Client: A lone tryptophan stands out in an acid-rich site on my target, the type II toxin-antitoxin system HicB family antitoxin from a Rubrobacteraceae bacterium.

The target sequence is: MANYKYRVEIAYSEQDEGYIARVPELGCSAWGESVEEAAREVQDSIEAHLQALRKLGRPIPDPHVVTSA

The starting antibody Fv is: VH: QVQLVQSGAEVKKPGASVKVSCRASGYFIIVHPVHWVRQAPGQGLEWMGWSRSVSGRKNYTQKFQGRVTLTTDTSINTAYMELSRLRPDDTAVYYCARLGPFGGDTAEYAPWGQGTLVTVSS VL: QSVLTQPPSASGSPGQSVTISCTGTSNNNIGSRRLSWYQHHPGKAPKLMIYEVSKRPSGVPDRFSGSKSGNTASLTVSGLQAEDEADYYCNSLSPAGGIVFGGGTKLTVL

Computed backbone of the complex, before any changes:
């Protein structure tokens, strides 16, 4: 898998009866039965979104990485 | 203007396989799962499974495991459903669809293909 | 076999209201799950009428409404018109992360 530096937020969704991983910088998400599955699935969603942006000729958002001061 | 366009009707003998294509326009299938649903004569809609292009992950109902293969060709924005070891009770109209909203997909818009009639008879 | 139970048929006269139910099982309670309704005229692709229990997509008339109470969701079609004659399916999550449709309800306009 590629090493992506985008922020990933994971929380349980009662309506989906599982975990939703969200990537605010790309606006993509994924679902899993566990935190681990959601995290794995969202890596694939990131790849899909990046490929779509490249096909459209759209800019790839820069990740907001955490840095030491 | 999002569309899903399926391949044409097929007539098959028992024991054969069928492969139905589903070409998307107006969006990329790599971004959203493709679902497959069928309707046998006189019956309701039956969900068969879904696939995600990037991961290759798939989810089938237990009824179809071992007989259904879902694949994609992202270069032509097309999904495929192959059903093997056909029986007469597999006679149905087969649909591809983007079913939403589910699992974080919030689109209020759920395009379906026009359907592909598969007839299985000897 | 569907884990979402719908009546096999419903009917009403033009201008009346008809309500179609969709009930989960004790083992597959619909609870807080997202639930959708699809209209299917034979020979055409199904059309999404209601999503997230009660929301209408753009282009769906406001005489179509959805609700849920306990383990039962309902689709109500008010001001019944001839073109509303169709099959109606509820659709929700299944326990294994898949999707399930109800058995369908044939709505007849008398």

Consultant: All structures and effects here come from comparing computed models, not from measurement. Numbering is sequential along each chain; H: and L: mark the antibody's heavy and light chains, and target residues have no prefix.

Initially, H:Phe28, H:Ile30 and H:Val54 lie along a target helix between Asp44 and Leu56, while H:Arg57 pairs with Glu41. L:Arg33 and L:Arg34 form salt bridges with Glu17 and Asp16, respectively.

Client: Give a verdict on L:p.Ala96Lys with L:p.Gly97Arg: is predicted binding tighter, looser, or the same?

Consultant: Far tighter, by prediction. Neither CDR-L3 position has a steady contact beforehand. Now L:Arg97 forms salt bridges with Glu37 and Glu41 and hydrogen-bonds to the Trp31 backbone, while L:Lys96 grazes Glu33. Positive charge plausibly suits this acidic patch, though the pose shifts and neither mutation is isolated. Both enter the parent sequence, the design that variants build on.

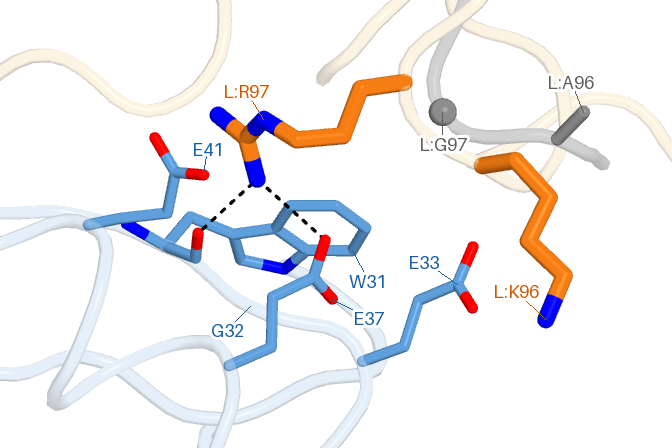
L:p.Gly97Arg and L:p.Ala96Lys near Trp31, Glu33, Glu37 and Glu41, with old side chains gray, new ones orange and target residues blue. Each close-up shows one of several predicted models, with close polar atoms joined by dashes; the discussion ignores those that don't recur across predictions.

Client: How does H:p.Ile30Val with L:p.Arg97Tyr compare with the parent sequence in modelled affinity?

Consultant: It is predicted to fall far short. In CDR-H1, H:Ile30 rests against Gln51 and Lys55, whereas valine only brushes Ala48 and Ala52. L:Tyr97 gives up arginine's salt bridges and hydrogen bond for a faint touch on Glu17. The lost charge is a likely cause, but valine may contribute.

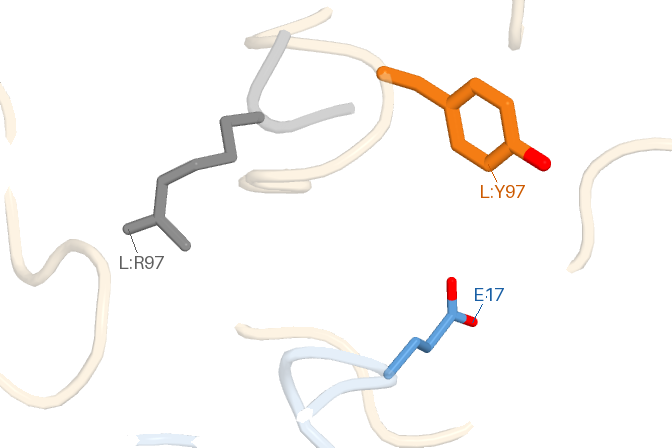
L:p.Arg97Tyr, shown with the target's Glu17.

Client: Is H:p.Arg52Phe expected to bind less well than the parent sequence?

Consultant: Yes, weaker binding is predicted. This CDR-H2 arginine pairs with Glu41, while phenylalanine finds no lasting partner. The pose moves, and H:Ser55 loses its hydrogen bond to Asp44. A nonpolar ring seems poorly suited to these carboxylates.

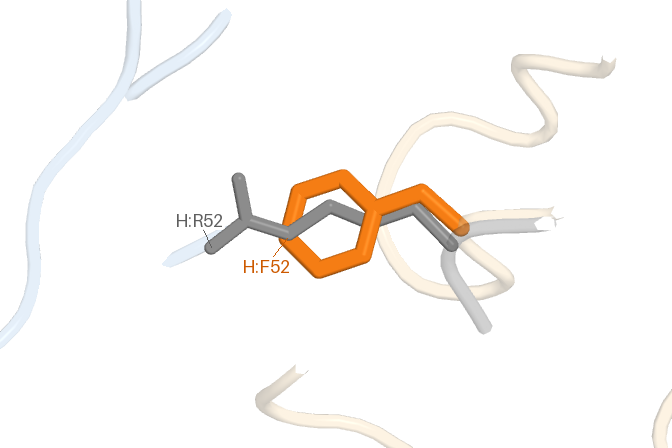
H:p.Arg52Phe, with no target residue near enough to draw.

Client: Is H:p.Val54Pro with H:p.Gly104Phe worth pursuing for binding?

Consultant: No, it is modelled to bind worse. H:Val54 in CDR-H2 nestles against Asp44, Glu47 and Ala48, and proline loses that packing as the binder shifts. In CDR-H3, H:Phe104 meets Arg22, where glycine only skims Ser29. The new contact apparently cannot offset the losses along the helix.

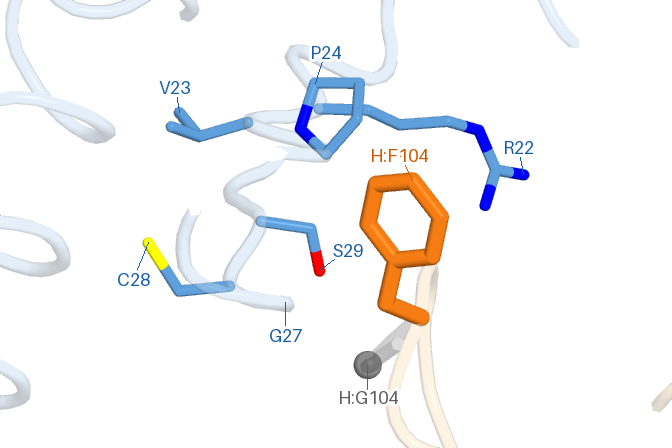
H:p.Gly104Phe beside target residues including Arg22, Pro24 and Ser29.

Client: What is the verdict on L:p.Leu93Tyr: predicted to be tighter, looser, or the same?

Consultant: Looser, in the prediction. This CDR-L3 leucine leans on Trp31, but tyrosine holds no stable contact. The pose changes, and Asp44 loses its links to H:Ser55 and H:Arg57. Perhaps the larger, stiffer side chain cannot fit beside the tryptophan.

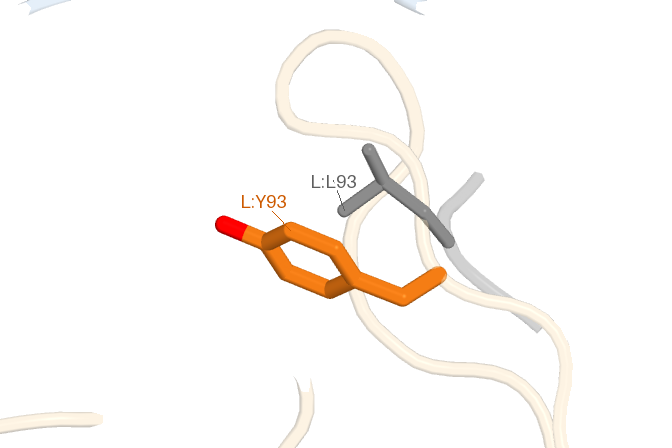
L:p.Leu93Tyr, with no target residue within drawing range.

Client: I would like to know how H:p.Pro33Tyr with L:p.Ser94Gly compares with the parent sequence.

Consultant: It outperforms it in predicted affinity, so both mutations are kept. H:Tyr33 in CDR-H1 just reaches Glu41, where proline has no steady contact. Position L:94 in CDR-L3 stays off the target either way. In the shifted pose, H:Ile30 and H:Val31 settle on Ala48 and H:Arg52 hydrogen-bonds to the Glu41 backbone, although links to Asp44 are lost. The benefit may therefore be indirect.

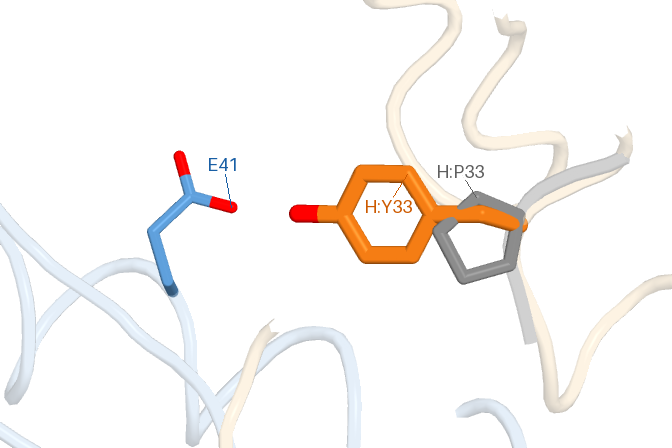
H:p.Pro33Tyr, shown with the target's Glu41.

Client: Is weaker binding predicted for H:p.Ile30Trp with H:p.Val31Phe?

Consultant: Yes, weaker binding is expected. Both original residues touch Ala48. H:Trp30 keeps that contact and adds Ala52, while H:Phe31 moves to His49. The contacts do not explain the decline, though neighbouring aromatic rings might crowd CDR-H1.

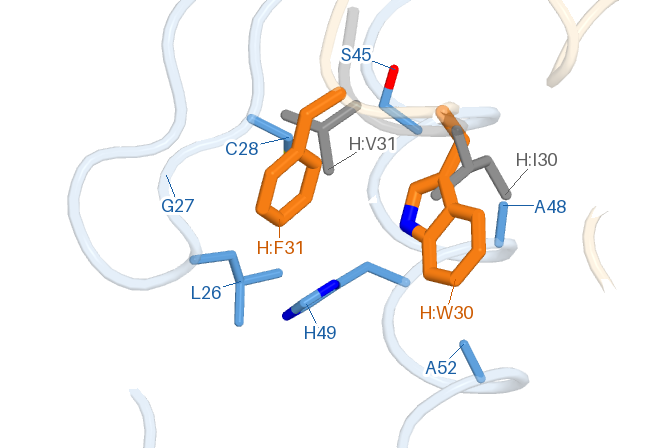
H:p.Val31Phe and H:p.Ile30Trp near target residues including Ala48, His49 and Ala52.

Client: Is the variant with H:p.Ile30Met and H:p.Asp105Gln worth pursuing?

Consultant: No, its computed binding is far worse. Methionine sits against Ala48 as isoleucine does, and H:Gln105 in CDR-H3 grazes Ser29, where aspartate has no regular partner. Such small contact changes leave the large drop unexplained, and either mutation could be responsible.

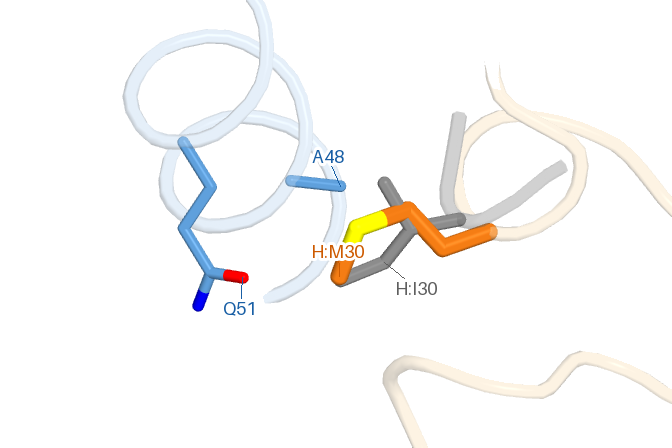
H:p.Ile30Met beside the target's Ala48 and Gln51.

Client: Give a verdict on H:p.Val31Leu: is computed binding tighter, looser, or the same?

Consultant: Tighter, as modelled, and it joins the parent sequence. Leucine keeps valine's contact with Ala48, but the pose adjusts. H:Ile30 gains Gln51, H:Tyr33 hydrogen-bonds to Glu41, and H:Arg52 trades its bonds to Glu41 and Ser45 for packing against Asp44. This mutation alone earns the credit, possibly because a slightly longer aliphatic side chain seats the loop better on the helix.

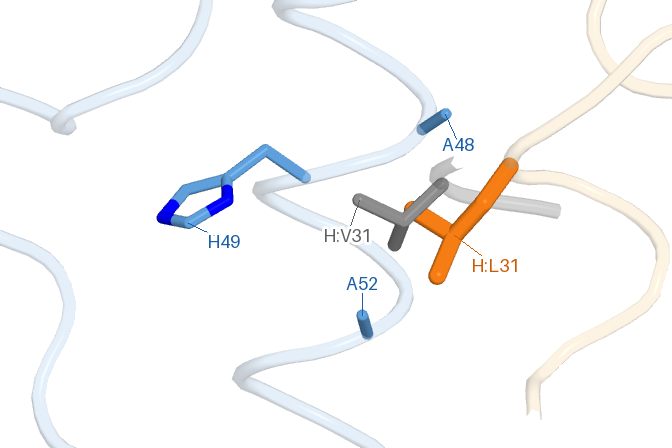
H:p.Val31Leu beside the target's Ala48, His49 and Ala52.

Client: How does H:p.Val54Pro with H:p.Gly104Phe compare against this updated parent sequence?

Consultant: Its predicted affinity falls short again. This time proline preserves valine's contacts with Asp44, Glu47 and Ala48, and H:Phe104 reaches Ile20, Ala30 and Trp31, which glycine does not. The contacts offer no explanation. Adding proline and removing glycine both restrict the backbone, which might be costly in either setting.

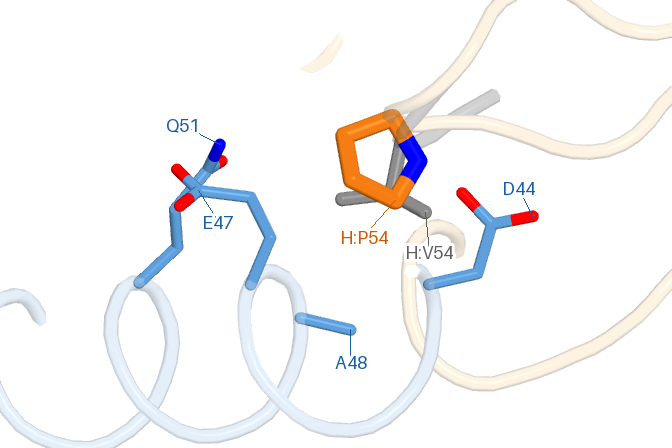
H:p.Val54Pro with the target's Asp44, Glu47, Ala48 and Gln51.

Client: Is H:p.Lys58Thr with L:p.Pro95Ala expected to bind less well?

Consultant: No, comparable binding is predicted. Neither position, in CDR-H2 and CDR-L3 respectively, engages the target before or after. H:Leu31 picks up Ala52 without evident benefit, and the parent sequence stands.

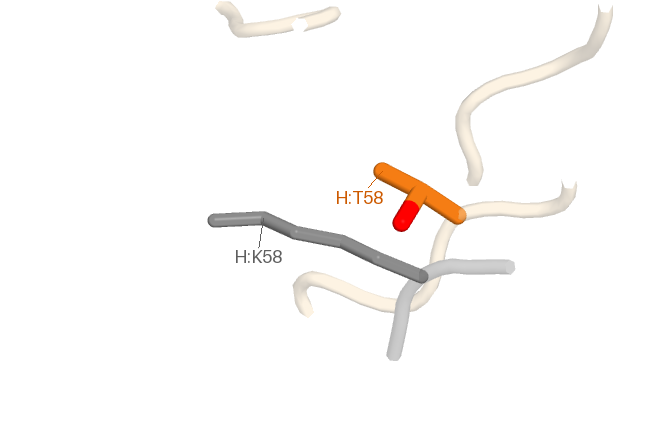
H:p.Lys58Thr, with no target residue close enough to show.

Client: Is L:p.Pro95Ala worth pursuing alone?

Consultant: Not for binding, which is predicted to be about unchanged. Neither proline nor alanine has a steady target contact, so the ring appears dispensable here. The mutation is not carried forward.

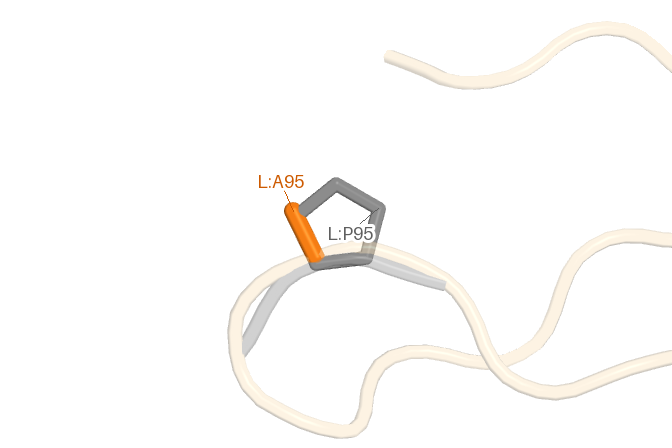
L:p.Pro95Ala, with no target residue near enough to appear.

Client: And H:p.Arg52Phe on the present parent sequence: is modelled binding tighter, looser, or the same?

Consultant: Far looser, by prediction. Arginine now lies against Asp44, but the phenylalanine variant cannot be placed reliably on the target, so its contacts are uncertain. Its decline in both settings suggests that this position prefers a flexible, positive side chain.

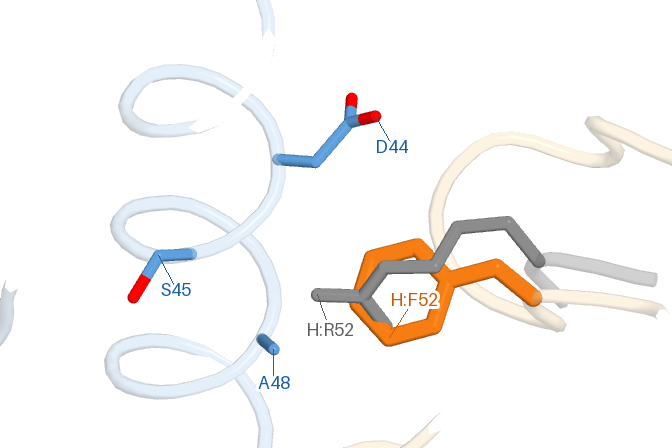
H:p.Arg52Phe, drawn with the target's Asp44, Ser45 and Ala48.

Client: How does H:p.Ala107Tyr compare with the parent sequence?

Consultant: It matches it closely in computed affinity and is not adopted. Neither side chain at this CDR-H3 position holds on to the target, which may be why the bulk is tolerated. A new backbone hydrogen bond from H:Gly104 to Ser29 brings no clear gain.

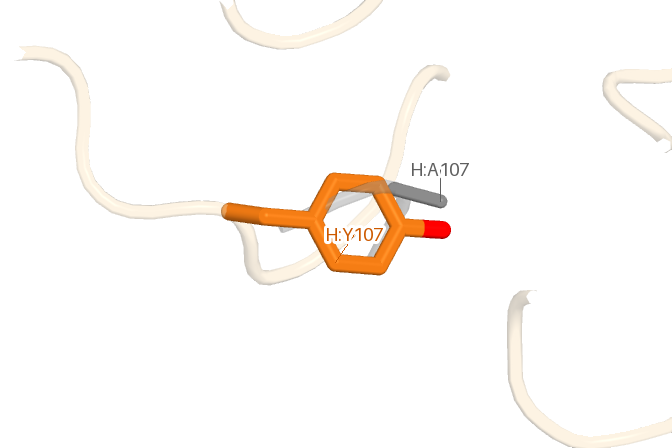
H:p.Ala107Tyr, with no target residue in drawing range.

Client: Is weaker binding expected from H:p.Ile30Trp with H:p.Arg57Trp?

Consultant: Yes, that is the prediction. H:Trp30 extends isoleucine's contacts with Ala48 and Gln51 to Ala52 and Lys55, and hydrogen-bonds to the Ala48 backbone. In CDR-H2, H:Trp57 lies against Glu37 and Glu41 but forfeits arginine's salt bridges to Glu41 and Asp44. That loss may outweigh both the added packing and any relief from repulsion by Arg40, although the paired mutations and a shifted pose blur the cause.

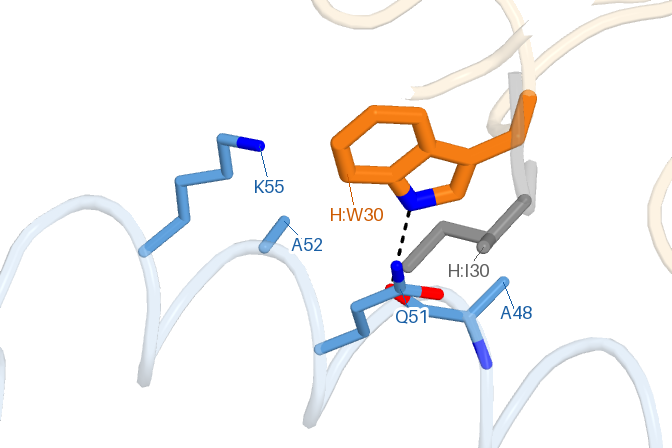
H:p.Ile30Trp beside the target's Ala48, Gln51, Ala52 and Lys55.

Client: Which design is best overall?

Consultant: The one carrying H:p.Val31Leu, H:p.Pro33Tyr, L:p.Ser94Gly, L:p.Ala96Lys and L:p.Gly97Arg. It is predicted to bind far better than the start, with a confidently modelled interface.

Its sequence is: VH: QVQLVQSGAEVKKPGASVKVSCRASGYFIILHYVHWVRQAPGQGLEWMGWSRSVSGRKNYTQKFQGRVTLTTDTSINTAYMELSRLRPDDTAVYYCARLGPFGGDTAEYAPWGQGTLVTVSS VL: QSVLTQPPSASGSPGQSVTISCTGTSNNNIGSRRLSWYQHHPGKAPKLMIYEVSKRPSGVPDRFSGSKSGNTASLTVSGLQAEDEADYYCNSLGPKRGIVFGGGTKLTVL

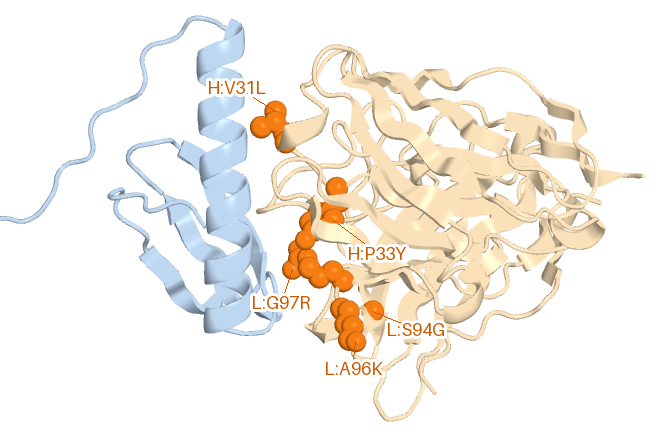
The whole final complex, with the target pale blue, the binder pale orange and side chains that differ from the start as orange spheres.

Client: What does this target want from a binder?

Consultant: The predictions favor positive charge and hydrogen-bond donors facing Glu37, Glu41 and Asp44. That means arginine at L:97, H:52 and H:57, supported by H:Tyr33 and H:Ser55. Around Ala48 they favor modest aliphatic side chains, namely H:Ile30, H:Leu31 and H:Val54, and beside Trp31 they favor L:Leu93. H:Phe28 covers Ala52, Lys55 and Leu56, though no variant tests it.

The evidence is cleanest for H:Leu31, H:Arg52 and L:Leu93, where single mutations isolate the effect. The predictions argue against trading the arginines at that acidic patch, or L:Leu93, for aromatic rings. They also discourage pairing H:Pro54 with H:Phe104 and, less certainly, replacing H:Ile30. Avoid adding bulk merely to gain contacts, since several variants touch more of the target yet are predicted to bind less well.